User: How does a small helical binder grip a site where greasy side chains lie among polar and charged ones? The target is myophilin-like isoform X2, from Mollusca, and the binder has 71 residues.

Target sequence: MGLLRHVTSRSLQVISVLLKNTGLTSSDLHFRTVCFPSSSYPSPQTSTMTEKVRASKSGLGYEIEKKMENNYDKEEAAGTPEAIRVWINAIVEGIHETAASSHQADLHKWLKDGICLCKLINKLLESDGKGKISYQKKVANSFVGMANIQAYNDGCEKYGLPKESLFQSVDLWEGRKGPFLNVINGLHSLGCLANTKGKMPKYTGQLAPKADME

Starting binder: DFEDFKERLLTVLGFMLMYLEKGKLSEDEFMKYLDEYMKVLGEDYDSEEVKKFLKKVKKTVKEEIKALRSQ

Modelled complex:
């Protein structure tokens, strides 16, 4: 992720002073992984018809998120979240708590602290002959959880997942159904990549037909 | 190790600063969550060097957040 491309000047000012005053210089090369790019949020789309009818009410972000929620329902009906659950369970069984339900709220609760996902990607990295990523095992607050999710994304890139297939930490942490579509798509892409590398057990999920999407 | 520790600390601070700047986190909430995290770090890395380092980081962050509000 090109994290510095979206960091605001105020956050950069605080980080810069921290680097100067605290001896965090060895972290400069890794700083780009700590910032949250603003482009990770859906951009509202303004249509001529939308402007004509609802210009004074605006809420195009609401309409985009509603479409994502509808698309999530299509993926759930296609069985994609269930296939993901089965696959992750099989890989982390014995080293992490497994999930019995693929309902969106249950997947959110299971995955949001990033620990299961970090264990997952470390298993994949190990099977590919690559080094593990580090993460925080005691999640004291939400920001530690988001940092673990970022560490998972770093592991996915190391494993060979393209940046456009990654989801953002807030897509998982905040638990809203619309943005959670990004989580499902990212995990689907990871499963497919693992299949091409011969990782067992095979991921068997299939995305909902494109014709059904808005 | 100590380099991994610094990297994780910066990652946590980065998310917290982003939320602070977007108005999703107040200064009081920011310092509360930082204290919570630093307590866990102090337990995991029980050394005087780490405790002094964390105290310096907390002081620096508090001063810089205050300066940002003044702009």
């Amino acid at each position: 992720m090109g994290l510095l491309r979206h960091v605001t000047s105020r956050s950069l000012q605080v980080i810069s002073v921290l680097l100067k005053n605290t001896g965090l210089t060895s972290s400069d090369l890794h700083f780009r992984t700590v910032c949250f790019p603003s482009s990770s949020y859906p951009s509202p789309q303004t249509s001529t018809m939308t402007e004509k009818v609802r210009a004074s009410k605006s809420g195009l972000g609401y309409e985009i998120e509603k479409k994502m929620e509808n698309n999530y329902d299509k993926e759930e009906a296609a069985g994609t979240p269930e296939a993901i659950r089965v696959w992750i369970n099989a890989i982390v069984e014995g080293i992490h708590e497994t999930a019995a339900s693929s309902h969106q709220a249950d997947l959110h609760k299971w995955l949001k602290d990033g620990i299961c996902l970090c264990k997952l990607i470390n298993k994949l990295l190990e099977s590919d002959g690559k080094g593990k990523i580090s993460y925080q095992k005691k999640v004291a607050n939400s920001f530690v959880g988001m940092a673990n999710i970022q560490a998972y994304n770093d592991g996915c890139e190391k494993y060979g997942l393209p940046k456009e297939s990654l989801f953002q930490s807030v897509d998982l942490w905040e638990g809203r159904k619309g943005p959670f579509l990004n989580v499902i798509n990212g995990l689907h892409s990871l499963g497919c990549l693992a299949n091409t590398k011969g990782k067992m057990p095979k991921y068997t999920g299939q995305l909902a037909p494109k014709a059904d999407m808005e | 190790d100590f380099e991994d520790f610094k990297e994780r600390l910066l990652t946590v601070l980065g998310f917290m600063l982003m939320y602070l700047e977007k108005g999703k986190l107040s200064e009081d909430e920011f310092m509360k969550y930082l204290d919570e995290y630093m307590k866990v770090l102090g337990e995991d890395y029980d050394s005087e060097e780490v405790k002094k380092f964390l105290k310096k980081v907390k002081k620096t962050v508090k001063e810089e957040i205050k300066a940002l509000r003044s702009q």

Expert: It has to cover nonpolar surface without leaving buried polar groups unpaired. Here three binder helices meet target residues such as V14, L18 and F143, along with polar ones such as N141. All structures and binding outcomes here are computed from models, not measured.

User: The starting binder is our baseline, then. What do K6R and F53Q do to it?

Expert: They bring a predicted loss. In helix 1, R6 still touches target L24 but drops the lysine's hydrogen bond to the target G23 backbone. In helix 3, Q53 trades packing on target T22 and L24 for a hydrogen bond to the T22 backbone, perhaps a poor exchange for an aromatic ring.

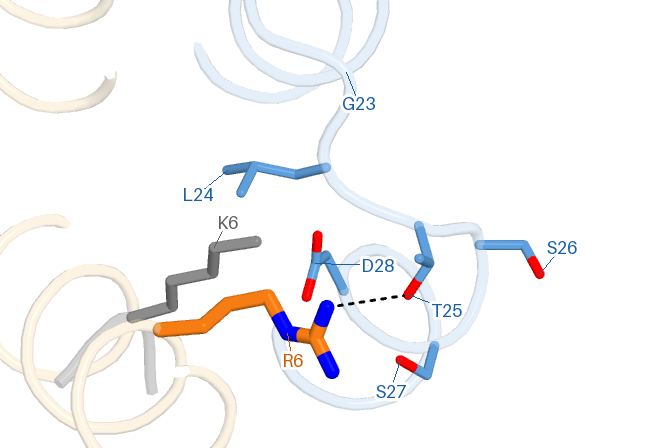
K6R is shown near target G23 and L24, with the old side chain gray, the new one orange and target residues blue. In every panel, a dashed line is a polar contact in that particular model; a bond that most other predictions lack is treated as absent in the text.

User: What about E21Y with E36I?

Expert: The predicted loss is large, and the binder has no reliable placement. E21, in helix 1, hydrogen-bonds to target T8 and S11, while E36, in helix 2, grazes target A140 and N141. Removing two acids may upset these polar contacts, but neither change is isolated.

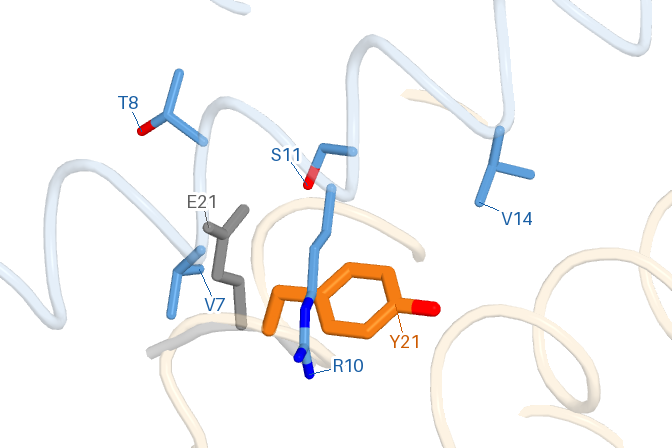
E21Y is shown near target T8, R10 and S11.

User: And K56R with L68K, both in helix 3?

Expert: That is a predicted loss. R56 gives up the lysine's hydrogen bond to the target N21 backbone. K68 leaves target V14 for Q13 and remains against target R10, where a second positive charge is probably unwelcome.

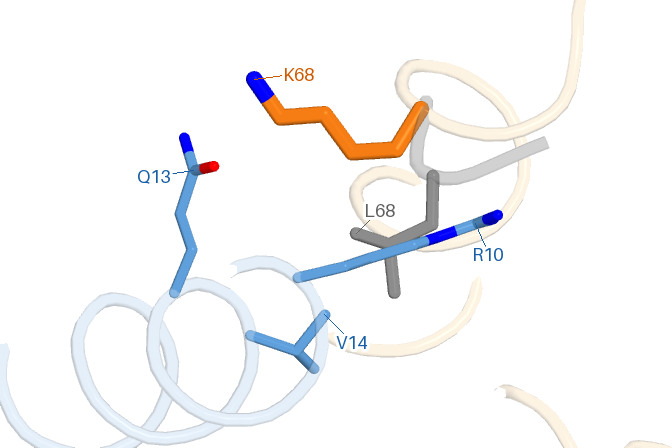
L68K is shown beside target R10, Q13 and V14.

User: How do M16D and E64W fare?

Expert: They give a large predicted loss, with no dependable pose. M16 lies on target F143, and E64 on target V14 and V17. Aspartate would put charge against an aromatic ring, and tryptophan may crowd the valines.

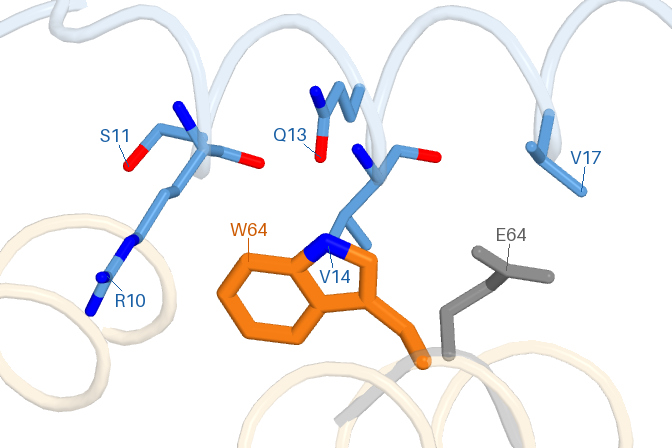
E64W is shown near target V14 and V17, with the variant laid onto the earlier design's pose.

User: What happens with E36L and L41P?

Expert: Another large predicted loss follows, and the placement is uncertain. Both original residues only brush the target, E36 at A140 and N141, and L41 at Q136, so contacts explain little. Proline lacks a backbone NH and may disrupt helix 2.

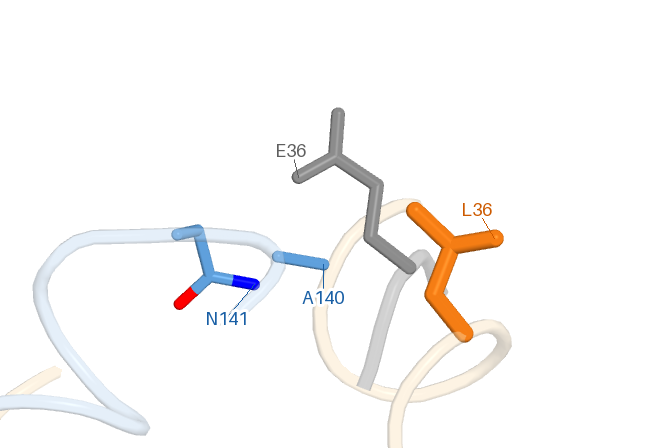
E36L is shown beside target A140 and N141.

User: And T60V with E64L?

Expert: The result is a predicted loss. V60 keeps target L18 and L64 keeps target V14, but both let go of target V17. Greasier side chains evidently need not pack better.

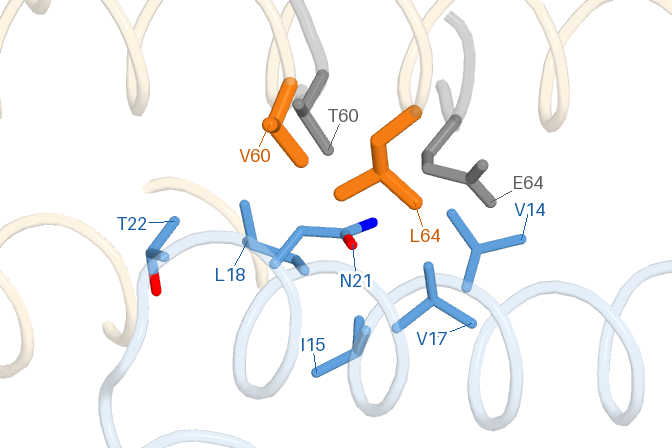
T60V and E64L are shown near target V14, V17 and L18.

User: What does the trial of Y19F and F53I give?

Expert: It gives a predicted loss. F19, in helix 1, keeps target F143 and M146 and adds V170. I53, however, loses target L24 and scarcely reaches T22. Both replacements of F53 shed packing, which suggests its ring matters, though neither came alone.

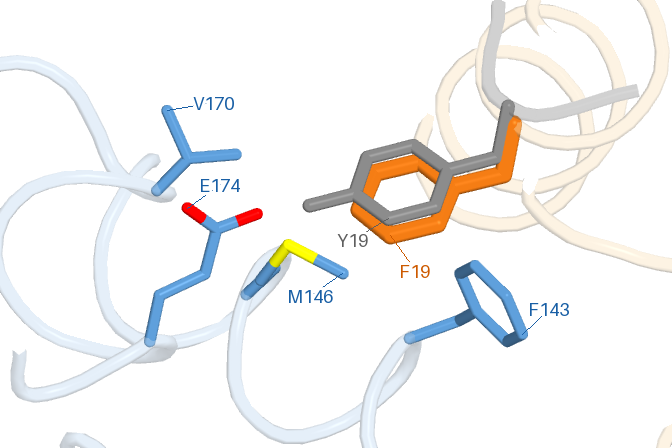
Y19F is shown with target F143, M146 and V170.

User: What about R8M with L68M?

Expert: This pair earns a large predicted gain and becomes the baseline. M8, in helix 1, keeps target Y135 and adds A147, plausibly fitting that nonpolar spot better than a charged arginine. M68 retains target R10 and V14, and its backbone hydrogen-bonds to R10. Binder D4 also picks up a hydrogen bond to target S134. The two changes cannot be credited separately.

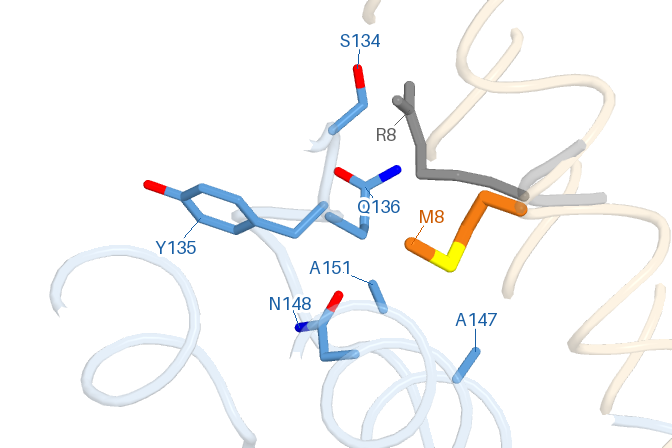
R8M is shown near target Y135 and A147.

User: From there, what do E7K and M18Q do in helix 1?

Expert: They produce a predicted loss. Both positions had only glancing contacts, whereas K7 rests on target H30, and Q18 meets target C35 and F36, hydrogen-bonding to the C35 backbone. Binder E36 loses its hydrogen bond to target N141, but the contacts offer no clear explanation.

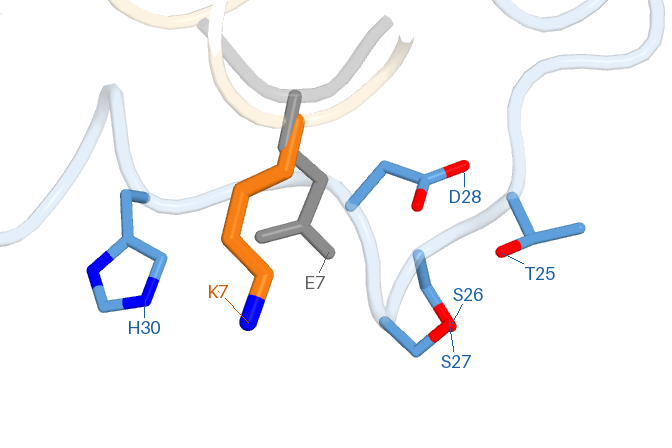
E7K is shown near target S26, S27 and H30.

User: And Y19F paired with Y33N?

Expert: That is a predicted gain, and both changes join the baseline. F19 sits on target F143 and M146 as the tyrosine did. N33, in helix 2, keeps the packing on target N141 and F143 and the backbone hydrogen bond to N141, and adds a side-chain bond to N141. That amide pairing is a plausible cause, though Y33N is not tested alone.

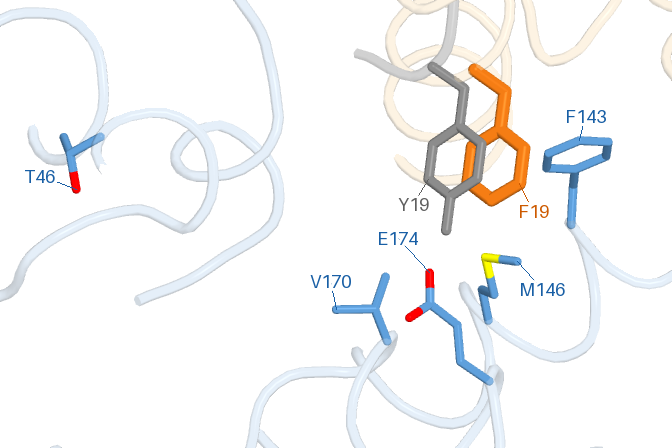
Y19F is shown with target F143 and M146.

User: How about M16K and Y37W?

Expert: The predicted loss is large, with no trustworthy pose. Like aspartate earlier, lysine brings charge to where M16 covers target F143. Y37, in helix 2, packs on target Q136 and V144 and hydrogen-bonds to Q136, an arrangement the bulkier tryptophan may not reproduce.

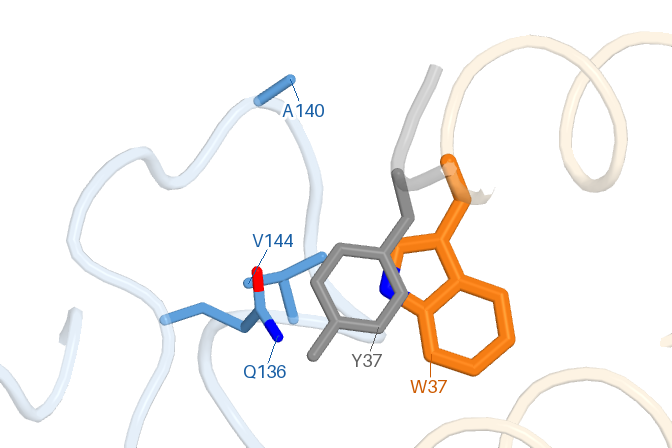
Y37W is shown near target Q136, A140 and V144.

User: What comes of E7P with L25I?

Expert: A large predicted loss comes of it. In the baseline, E7 hydrogen-bonds to target S27 and H30, although it lies near the like-charged target D154. P7 loses those bonds, touches target D28 instead and may distort helix 1. I25, in the binder's loop, keeps target F143, so proline is the likelier cause.

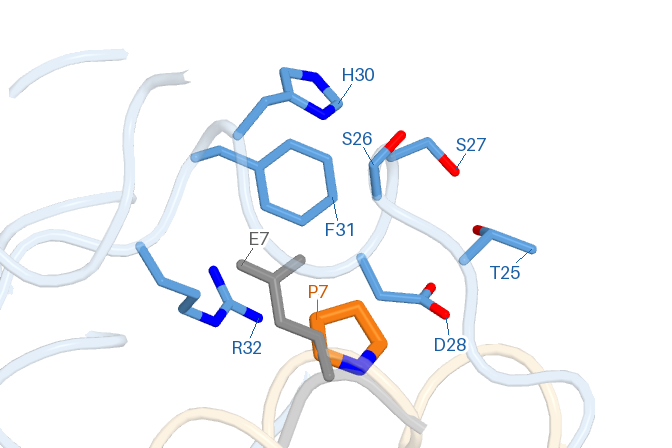
E7P is shown near target S27, D28 and H30.

User: And V12F with V57Y?

Expert: The prediction is essentially unchanged, so the baseline stays. F12, in helix 1, contacts target F143 and V144 just as valine did. Y57, in helix 3, keeps target L24 and exchanges T22 for L18. There seems to be room for rings, but no net reward.

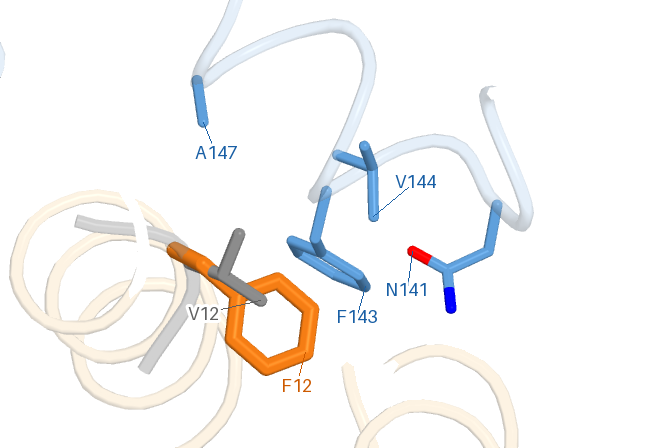
V12F is shown beside target F143 and V144.

User: What if F19Y comes with K24R?

Expert: No real difference is predicted, and neither change is kept. Y19 holds the same packing and hydrogen-bonds to target E174. R24, in the loop, forms a salt bridge to E174, where lysine had no lasting contact. Competition from water may cancel the benefit.

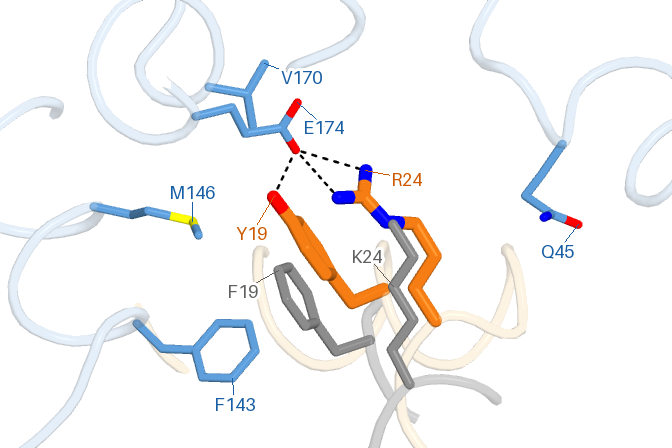
F19Y and K24R are shown near target F143, M146 and E174.

User: What about E21P and K22Y, at the end of helix 1?

Expert: They amount to a predicted loss. P21 swaps the glutamate's hydrogen bond to target S11 for contact with target V7. Y22 reaches target L4, V7 and Y41, where lysine made no steady contact. Backbone strain from proline might outweigh that new packing.

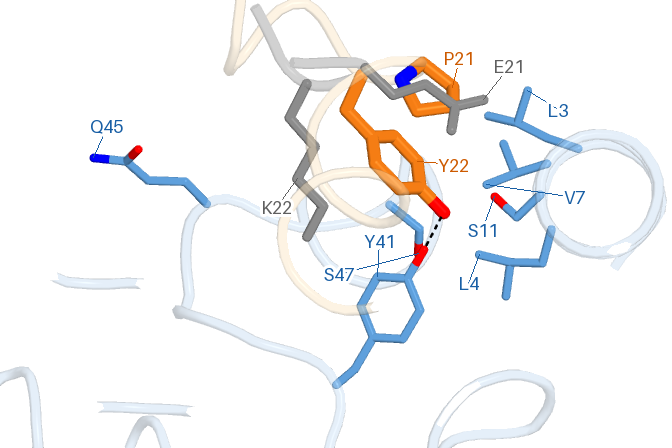
K22Y and E21P are shown near target L4, V7, S11 and Y41.

User: And L9I with V57A?

Expert: Here the predicted loss is large. L9, in helix 1, and V57 both pack on target L24, and both replacements lose it. I9 only skims target Q136, and A57 only skims target L18 and T22. Uncovering that leucine probably hurts, since the tolerated Y57 kept it covered.

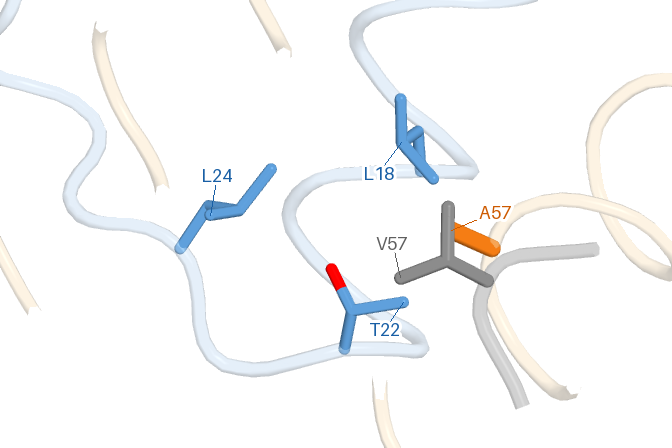
V57A is shown near target L18, T22 and L24.

User: What do E21D and K22A do?

Expert: The prediction stays about level, and the baseline stands. D21 loses the hydrogen bond to target S11 but rests against the oppositely charged target R10. A22, like lysine, has no steady partner. The S11 bond thus looks dispensable, at least when an acid remains.

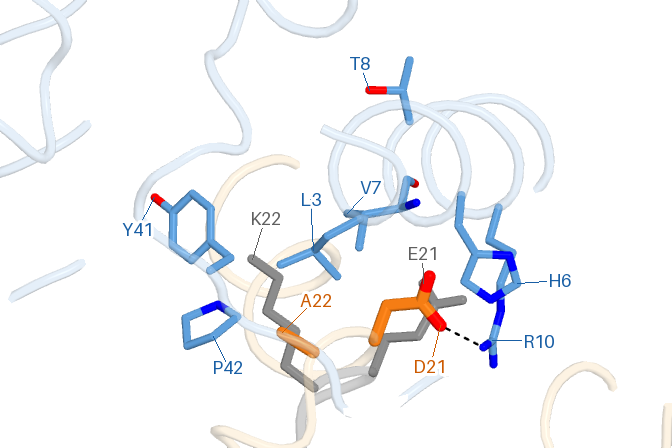
E21D and K22A are shown near target V7, T8 and R10.

User: Which design is best overall?

Expert: The one carrying R8M, L68M, Y19F and Y33N, a large predicted gain over the start, with a confidently modelled interface.

Final binder: DFEDFKEMLLTVLGFMLMFLEKGKLSEDEFMKNLDEYMKVLGEDYDSEEVKKFLKKVKKTVKEEIKAMRSQ

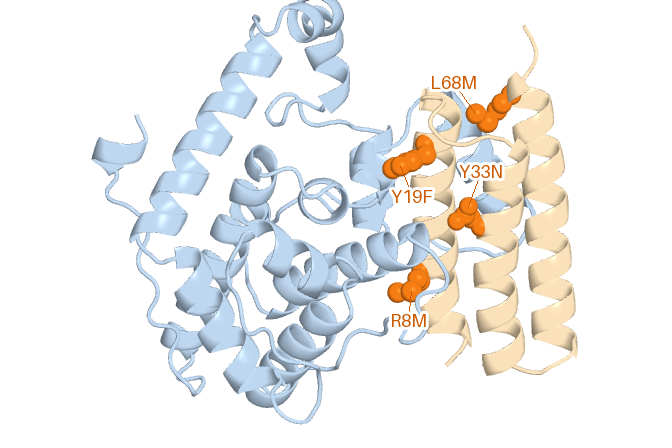
The final complex is shown with the target pale blue, the binder pale orange and the side chains that differ from the start as orange spheres.

User: So what does this target want from a binder?

Expert: The predictions favor nonpolar cover on several patches, though paired changes make each position's role an inference. Binder V12, M16, F19 and L25 surround target F143, with either phenylalanine or tyrosine acceptable at 19. L9, F53 and V57 cover target L24. Methionine suits position 8, against target Y135 and A147, and position 68, against target R10 and V14.

Between these patches, the predictions favor well-matched polar groups: binder N33 and E36 at target N141, Y37 at target Q136, E7 at target S27 and H30, K56 at the target N21 backbone, and an acid at 21. They disfavor charge at 16, lysine at 68, less packing on target L24 and proline in the helices. Extra grease, bulk or hydrogen bonds do not by themselves ensure a predicted gain.